Scientist: The target is a carrier domain-containing protein from Streptomyces: MTSRILLEPEAVLDLLKTHFDIPADTAGDTDFQTLDLDSLVLIELGVILTKQCGVDVSGEELAAAGTAAKAAELVSEKTANSSSSPRI

The starting nanobody is: QVQLVESGGGMVQPGGSLRLSCAASGFTGDADLESWVRRAPGKGPEWVSDINPESGRTWYADSVKGRFTISRDNAKNTLYLQMNSLKPEDTALYYCARFEYIDGQLYRHWGQGTQVTVSS

Backbone model:
Amino acid sequence: MTSRILLEPEAVLDLLKTHFDIPADTAGDTDFQTLDLDSLVLIELGVILTKQCGVDVSGEELAAAGTAAKAAELVSEKTANSSSSPRI
Amino acid sequence: QVQLVESGGGMVQPGGSLRLSCAASGFTGDADLESWVRRAPGKGPEWVSDINPESGRTWYADSVKGRFTISRDNAKNTLYLQMNSLKPEDTALYYCARFEYIDGQLYRHWGQGTQVTVSS
């Protein structure tokens, strides 16, 4: 039984594909800058991830993460920590 | 019909202050995120600040930290940006934005923008 939820890079890529029309064959380590994902797209991705994962994820943090793989890692770390930090 | 209306822009000398307002009307629920975004001449959109209305948590771009403060008045359904110690590089058209993620769909709403000009 899993005691925590890990967000996979593929989940982030799927959101980007669904909502922001990135290439279907994008690798998880592709820089967001290479995909022409501007700060507005990253704000919007943060809204989606915050709602889906129950943690606060900002566009600034996603820009610093730089790739879907790093964004997934960031969210996974926040989910692991949120079990000790009540939030609605 | 939903609407976001910015106000409070103007011309100000370097070191001055302005307070921008964004009045929201017609929305039936709470936003998931509210933001200020600016567009300087010849540049793409630059994020300035966010607030999560539910948690109250705020975020700022490095270029404005310590100078700008985002806030909201829940009774008036109005978003604010207090801008202090203004610099010429803050000159831009400032937009407020409202984001909702409902049933797997992202909804976004933008105001028309209010101009801020910082020059001597």

All structures and outcomes here are computed predictions, untested by experiment.

In the first round, what does G29Y/P53V/L106I do to the binder?

Colleague: Predicted binding is improved, and this becomes the parent sequence. In CDR3, Leu106 rests against target Phe20, Glu44 and Val47; isoleucine, branching nearer the backbone, trades Phe20 for Ile48. Binder positions 29 and 53 make no lasting contact before or after, though the gain cannot be assigned to one replacement.

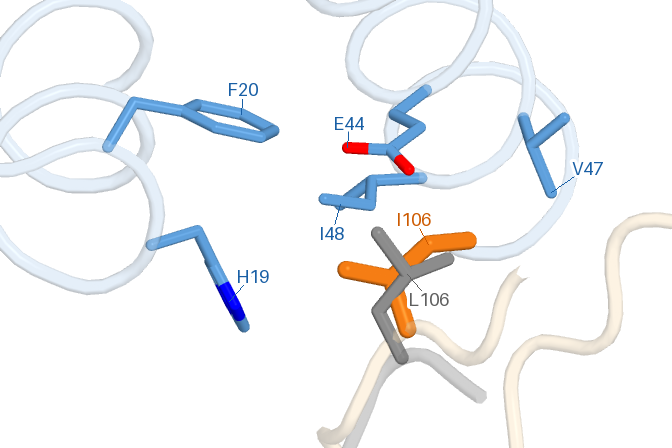
L106I is shown with the old side chain gray, the new one orange, and target His19, Phe20, Glu44, Val47 and Ile48 blue. Here and below, any dashes link polar atoms that lie close in one sampled model; the text counts only contacts that most of the models share.

Scientist: What about W59A/Y101H/R108A?

Colleague: Computed binding drops sharply, with no reliable pose. In the parent sequence, Trp59 hydrogen-bonds to target Ser58, Tyr101 to target Gln52, and Arg108 forms a salt bridge with target Glu44. Alanine side chains can form neither kind of bond, and histidine has less reach than tyrosine, so several anchors probably weaken together.

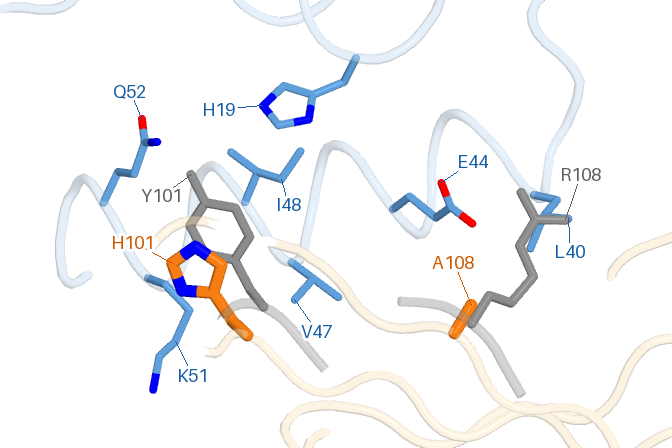
Y101H/R108A is shown with target Glu44, Ile48, Lys51 and Gln52.

Scientist: And A31G/D50W/I102Y?

Colleague: These are expected to help, and all are carried forward. In CDR2, Asp50 only grazes the target, whereas Trp50 lies against target Leu40. The binder shifts, bringing its Leu33 onto target Ile43 and Glu44, and its Trp47 onto Leu40. Exchanging a charge for a large ring plausibly suits this greasy patch. Binder positions 31 and 102 still lack stable contacts.

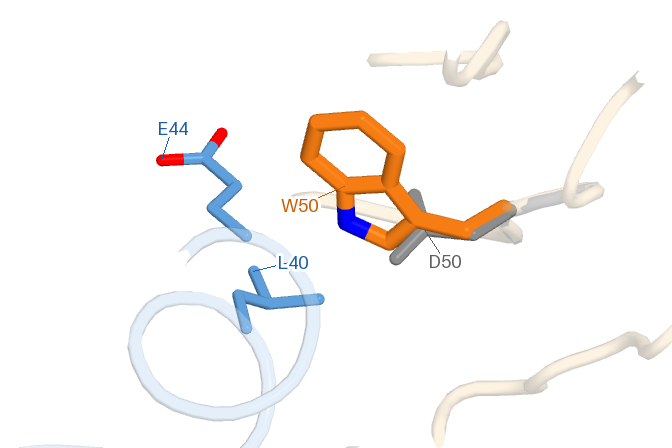
D50W appears with target Leu40 and Glu44, the old binder overlaid on the new pose.

Scientist: How does D32Q/F99N/Y101D fare?

Colleague: It is predicted to bind far more weakly and cannot be placed confidently. Asp32 in CDR1 normally pairs with target Lys51, while binder Phe99 and Tyr101 cover the target helix around Val47 and Ile48. Removing that charge and both rings probably strips away much of the interface.

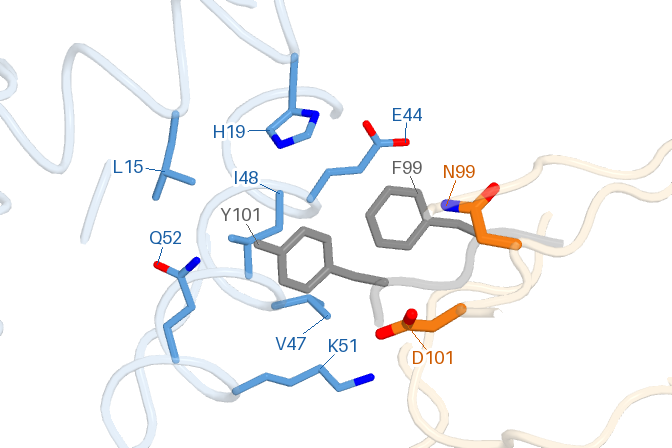
F99N/Y101D is overlaid on the earlier pose near target Val47, Ile48, Lys51 and Gln52.

Scientist: What happens with L33Y/F99Y/Y101K?

Colleague: Predicted binding is greatly reduced, and no convincing pose emerges. Binder Leu33 and Phe99 sit against target Glu44 and Val47, where larger side chains might crowd. Lys101 would also replace a ring resting on target Lys51 with a like charge. These possible causes cannot be separated.

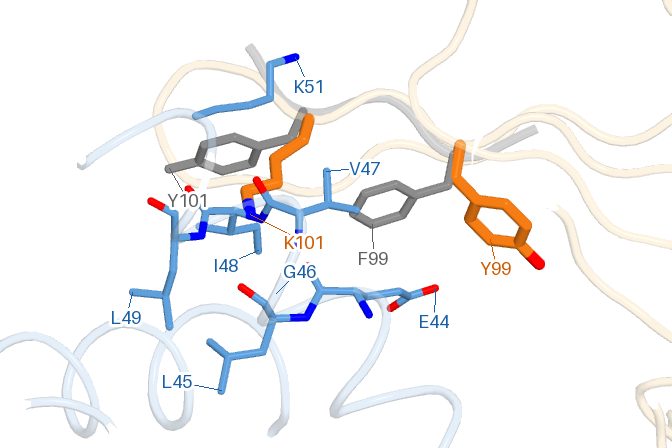
F99Y/Y101K is overlaid on the earlier pose near target Glu44, Val47, Ile48 and Lys51.

Scientist: And N52F alone?

Colleague: That is expected to hurt. In CDR2, Phe52 settles against target Val47, which Asn52 only brushes. However, binder Leu33, Trp59 and Tyr101 lose packing against target Glu44, Ile43 and Lys51, respectively. The added ring seems to cost more elsewhere than it gains locally.

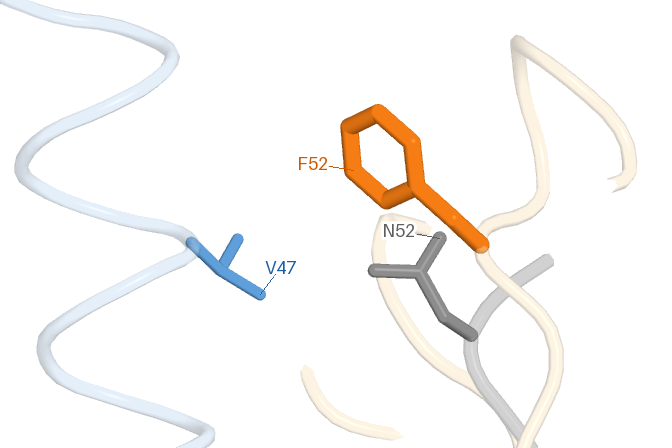
N52F is shown beside target Val47.

Scientist: What does D32Y/W50V/F99I do?

Colleague: Computed binding falls steeply, leaving the pose uncertain. Tyrosine cannot reproduce binder Asp32's salt bridge to target Lys51, and the rings facing target Leu40 and Val47 give way to smaller, branched side chains. Lost charge pairing and thinner packing may both contribute.

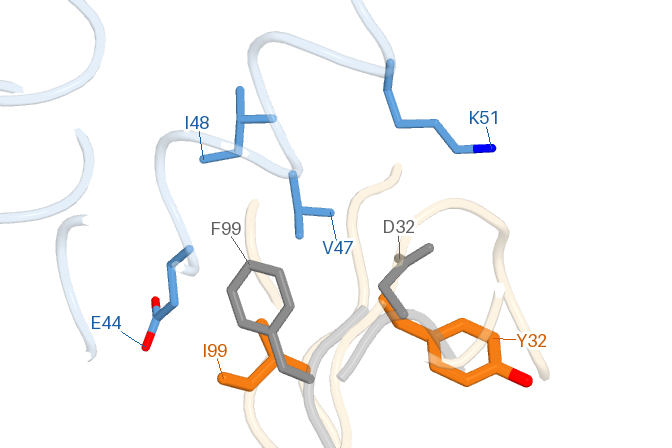
D32Y/F99I appears with target Glu44, Val47, Ile48 and Lys51.

Scientist: How about Q105T?

Colleague: Predicted binding is reduced. Either side chain at this CDR3 position only skims target His19, so local contacts do not explain it. The pose does shift, pulling binder Leu33 off target Ile43 and Glu44.

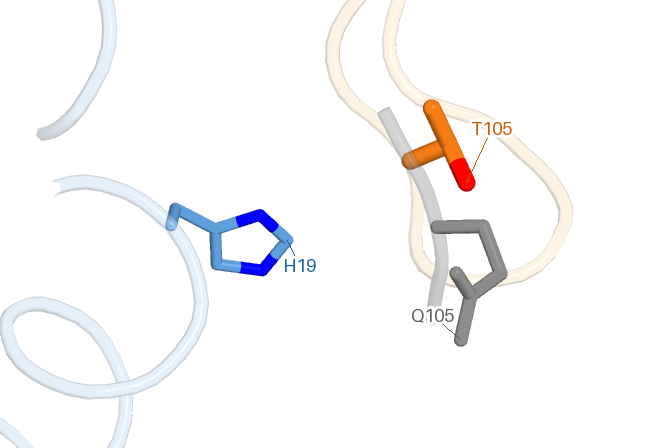
Q105T is shown beside target His19.

Scientist: And W50D/N52S/I106L?

Colleague: This variant is predicted to bind more weakly. Asp50 gives up tryptophan's contact with target Leu40, and Ser52 hardly reaches the target. Leu106 keeps target Phe20 but exchanges His19 and Ile48 for Glu44. The binder moves, losing the contacts its Leu33 and Trp47 gained in the third round, and a new hydrogen bond from its Ser55 to target Asp56 apparently cannot compensate.

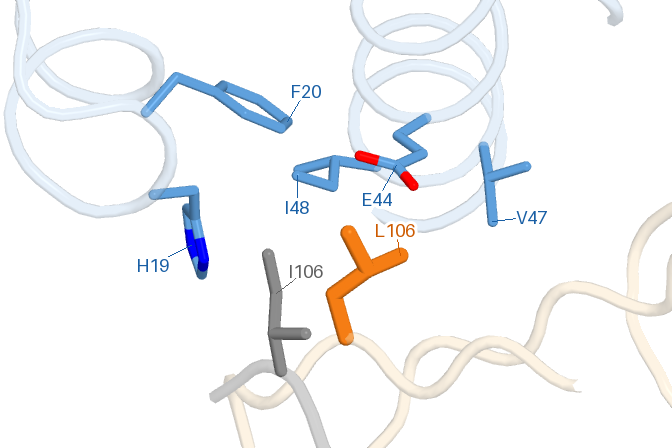
I106L appears with target His19, Phe20, Glu44, Val47 and Ile48.

Scientist: What comes of D32S/W50Y/R57K?

Colleague: Computed binding goes down. Tyr50 still covers target Leu40 and adds Ile43, but Ser32 loses the salt bridge to target Lys51. Lys57 keeps arginine's pairing with target Asp56 without its packing against Ser58. Either loss could matter.

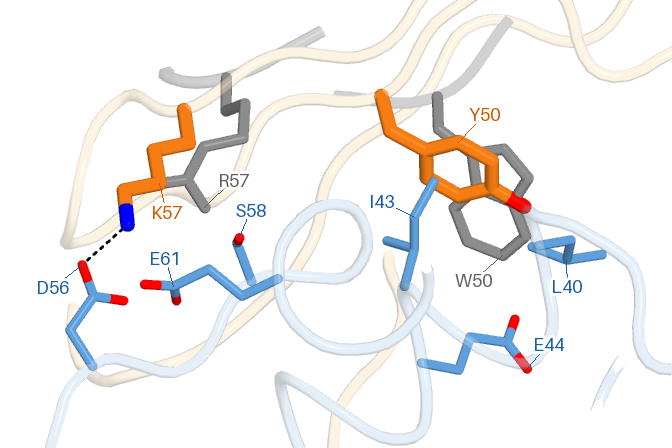
W50Y/R57K is shown with target Leu40, Ile43, Asp56 and Ser58.

Scientist: And W50V/F99Y/I106Y?

Colleague: Predicted binding is essentially unchanged, so the parent sequence stays. Val50 still meets target Leu40, Tyr99 retains only target Glu44, and Tyr106 gains a hydrogen bond to that glutamate. Binder Arg57 switches its salt bridge from target Asp56 to Glu60. Gains and losses seem to balance. W50V and F99Y, each part of an earlier steep loss, are thus tolerated in this combination.

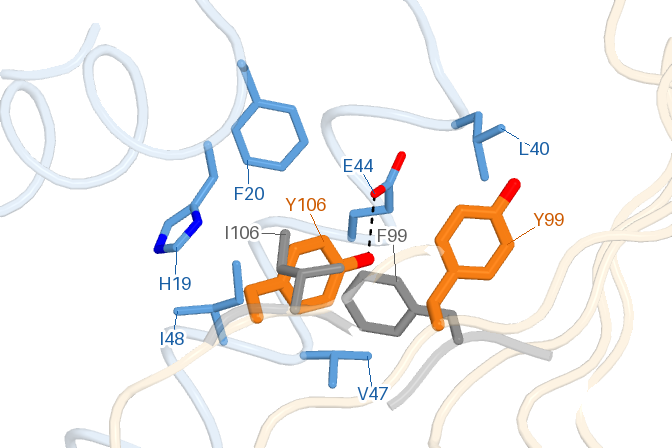
F99Y/I106Y appears with target His19, Phe20, Glu44, Val47 and Ile48.

Scientist: What about Y29H/W50D/Q105K?

Colleague: Together they are expected to hurt. Binder position 29 still lacks a stable partner, and 105 stays at the fringe of target His19. Asp50 loses target Leu40, and binder Leu33 and Trp47 again lose packing as the pose moves. That recurring pattern suggests aspartate suits this patch poorly, although no round isolates it.

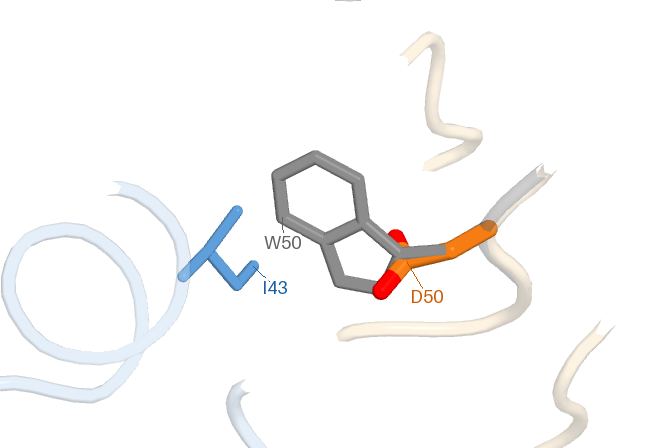
W50D appears with target Ile43, the old binder overlaid on the new pose.

Scientist: How does E54D fare?

Colleague: It is predicted to bind more tightly and becomes the parent sequence. This CDR2 side chain keeps its charge and shortens by one carbon. Neither version touches the target consistently, so the contacts leave the gain unexplained.

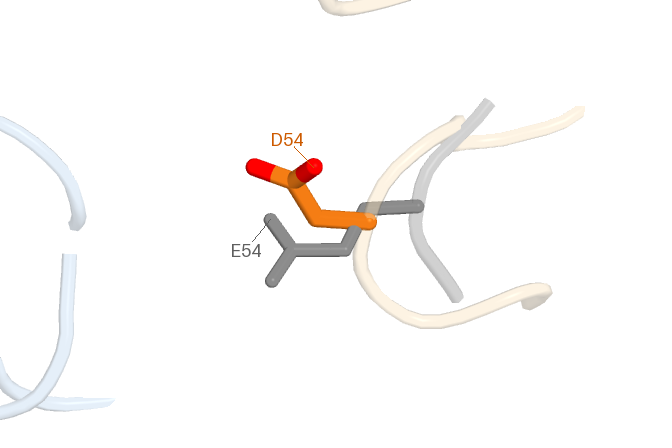
E54D is shown with no target residue close enough to draw.

Scientist: And R57L?

Colleague: Computed binding goes down sharply, with no dependable pose. Arg57 in CDR2 forms a salt bridge with Asp56 and leans on Ser58 in a target loop. Leucine is shorter and uncharged, so this single replacement suggests that the polar attachment matters greatly.

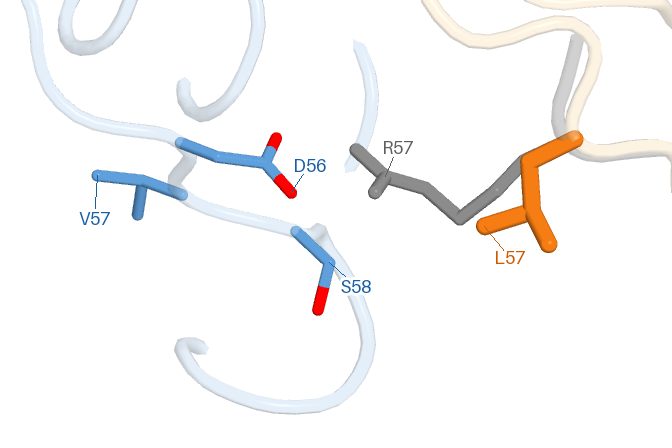
R57L is overlaid on the earlier pose near target Asp56, Val57 and Ser58.

Scientist: What does R57K do?

Colleague: Predicted binding is reduced, though less than with leucine. Lys57 stays positive, yet here it loses the bridge to target Asp56 and merely brushes Ser58 and Glu60. Arginine's longer reach and broad guanidinium group probably matter beyond charge alone.

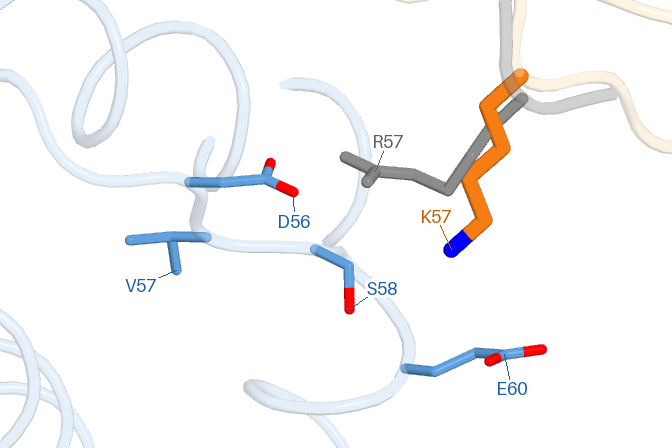
R57K appears with target Asp56, Val57, Ser58 and Glu60.

Scientist: And D32S/F99S/I106R?

Colleague: These are expected to hurt badly, and the binder finds no trustworthy placement. The serines remove the charge paired with target Lys51 and the ring covering target Val47 and Ile48. Arg106 puts a charge where isoleucine nestles among target His19, Phe20 and Ile48. Any of these could contribute.

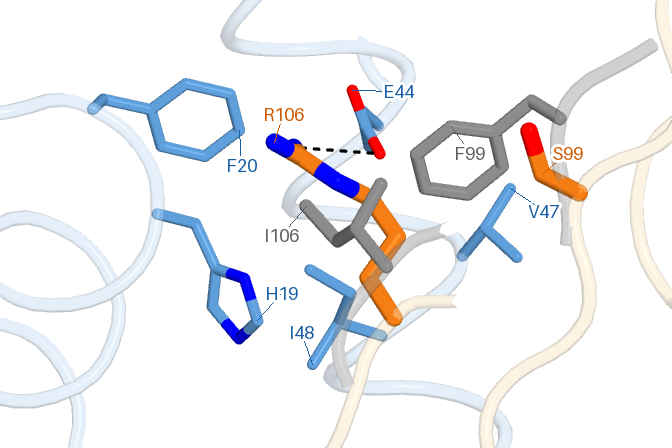
F99S/I106R is shown with target His19, Phe20, Glu44, Val47 and Ile48.

Scientist: Which design comes out best overall?

Colleague: The one carrying G29Y/A31G/D50W/P53V/E54D/I102Y/L106I. It is predicted to bind far more tightly than the start, with moderate confidence in its modelled interface.

Its sequence is: QVQLVESGGGMVQPGGSLRLSCAASGFTYDGDLESWVRRAPGKGPEWVSWINVDSGRTWYADSVKGRFTISRDNAKNTLYLQMNSLKPEDTALYYCARFEYYDGQIYRHWGQGTQVTVSS

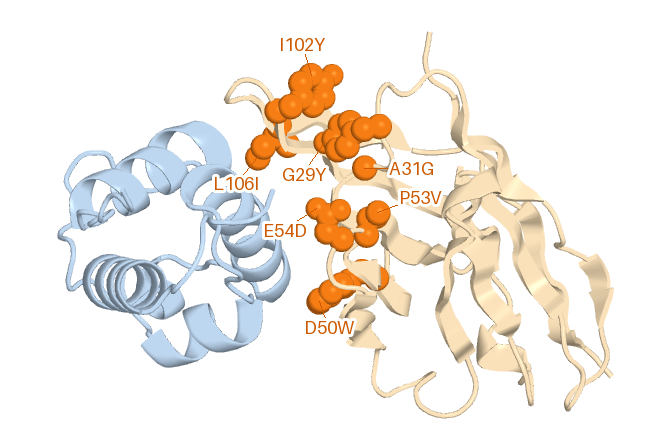
The final complex shows the target in pale blue and the binder in pale orange, with side chains that differ from the start as orange spheres.

Scientist: What does this target want from a binder?

Colleague: The predictions favor hydrophobic cover over its helices, bordered by salt bridges. In the final model, binder Trp47 covers target Leu40, while binder Leu33 and Trp50 meet target Ile43. In CDR3, Phe99 lies across target Glu44, Val47 and Ile48, and Ile106 against target His19, Phe20 and Ile48. Binder Tyr101 adds aromatic packing and hydrogen bonds to target Lys51 and Gln52, and binder Tyr29 now hydrogen-bonds to Lys51 too.

Around this core, they favor binder Asp32 opposite target Lys51, Arg108 opposite target Glu44, and Arg57 opposite target Asp56. Single replacements argue for keeping arginine at binder position 57, aspartate at 54 and glutamine at 105, and against phenylalanine at 52. Combined replacements suggest, less directly, avoiding aspartate at 50, loss of the acid at 32, and small polar or charged residues at 99, 101 and 106.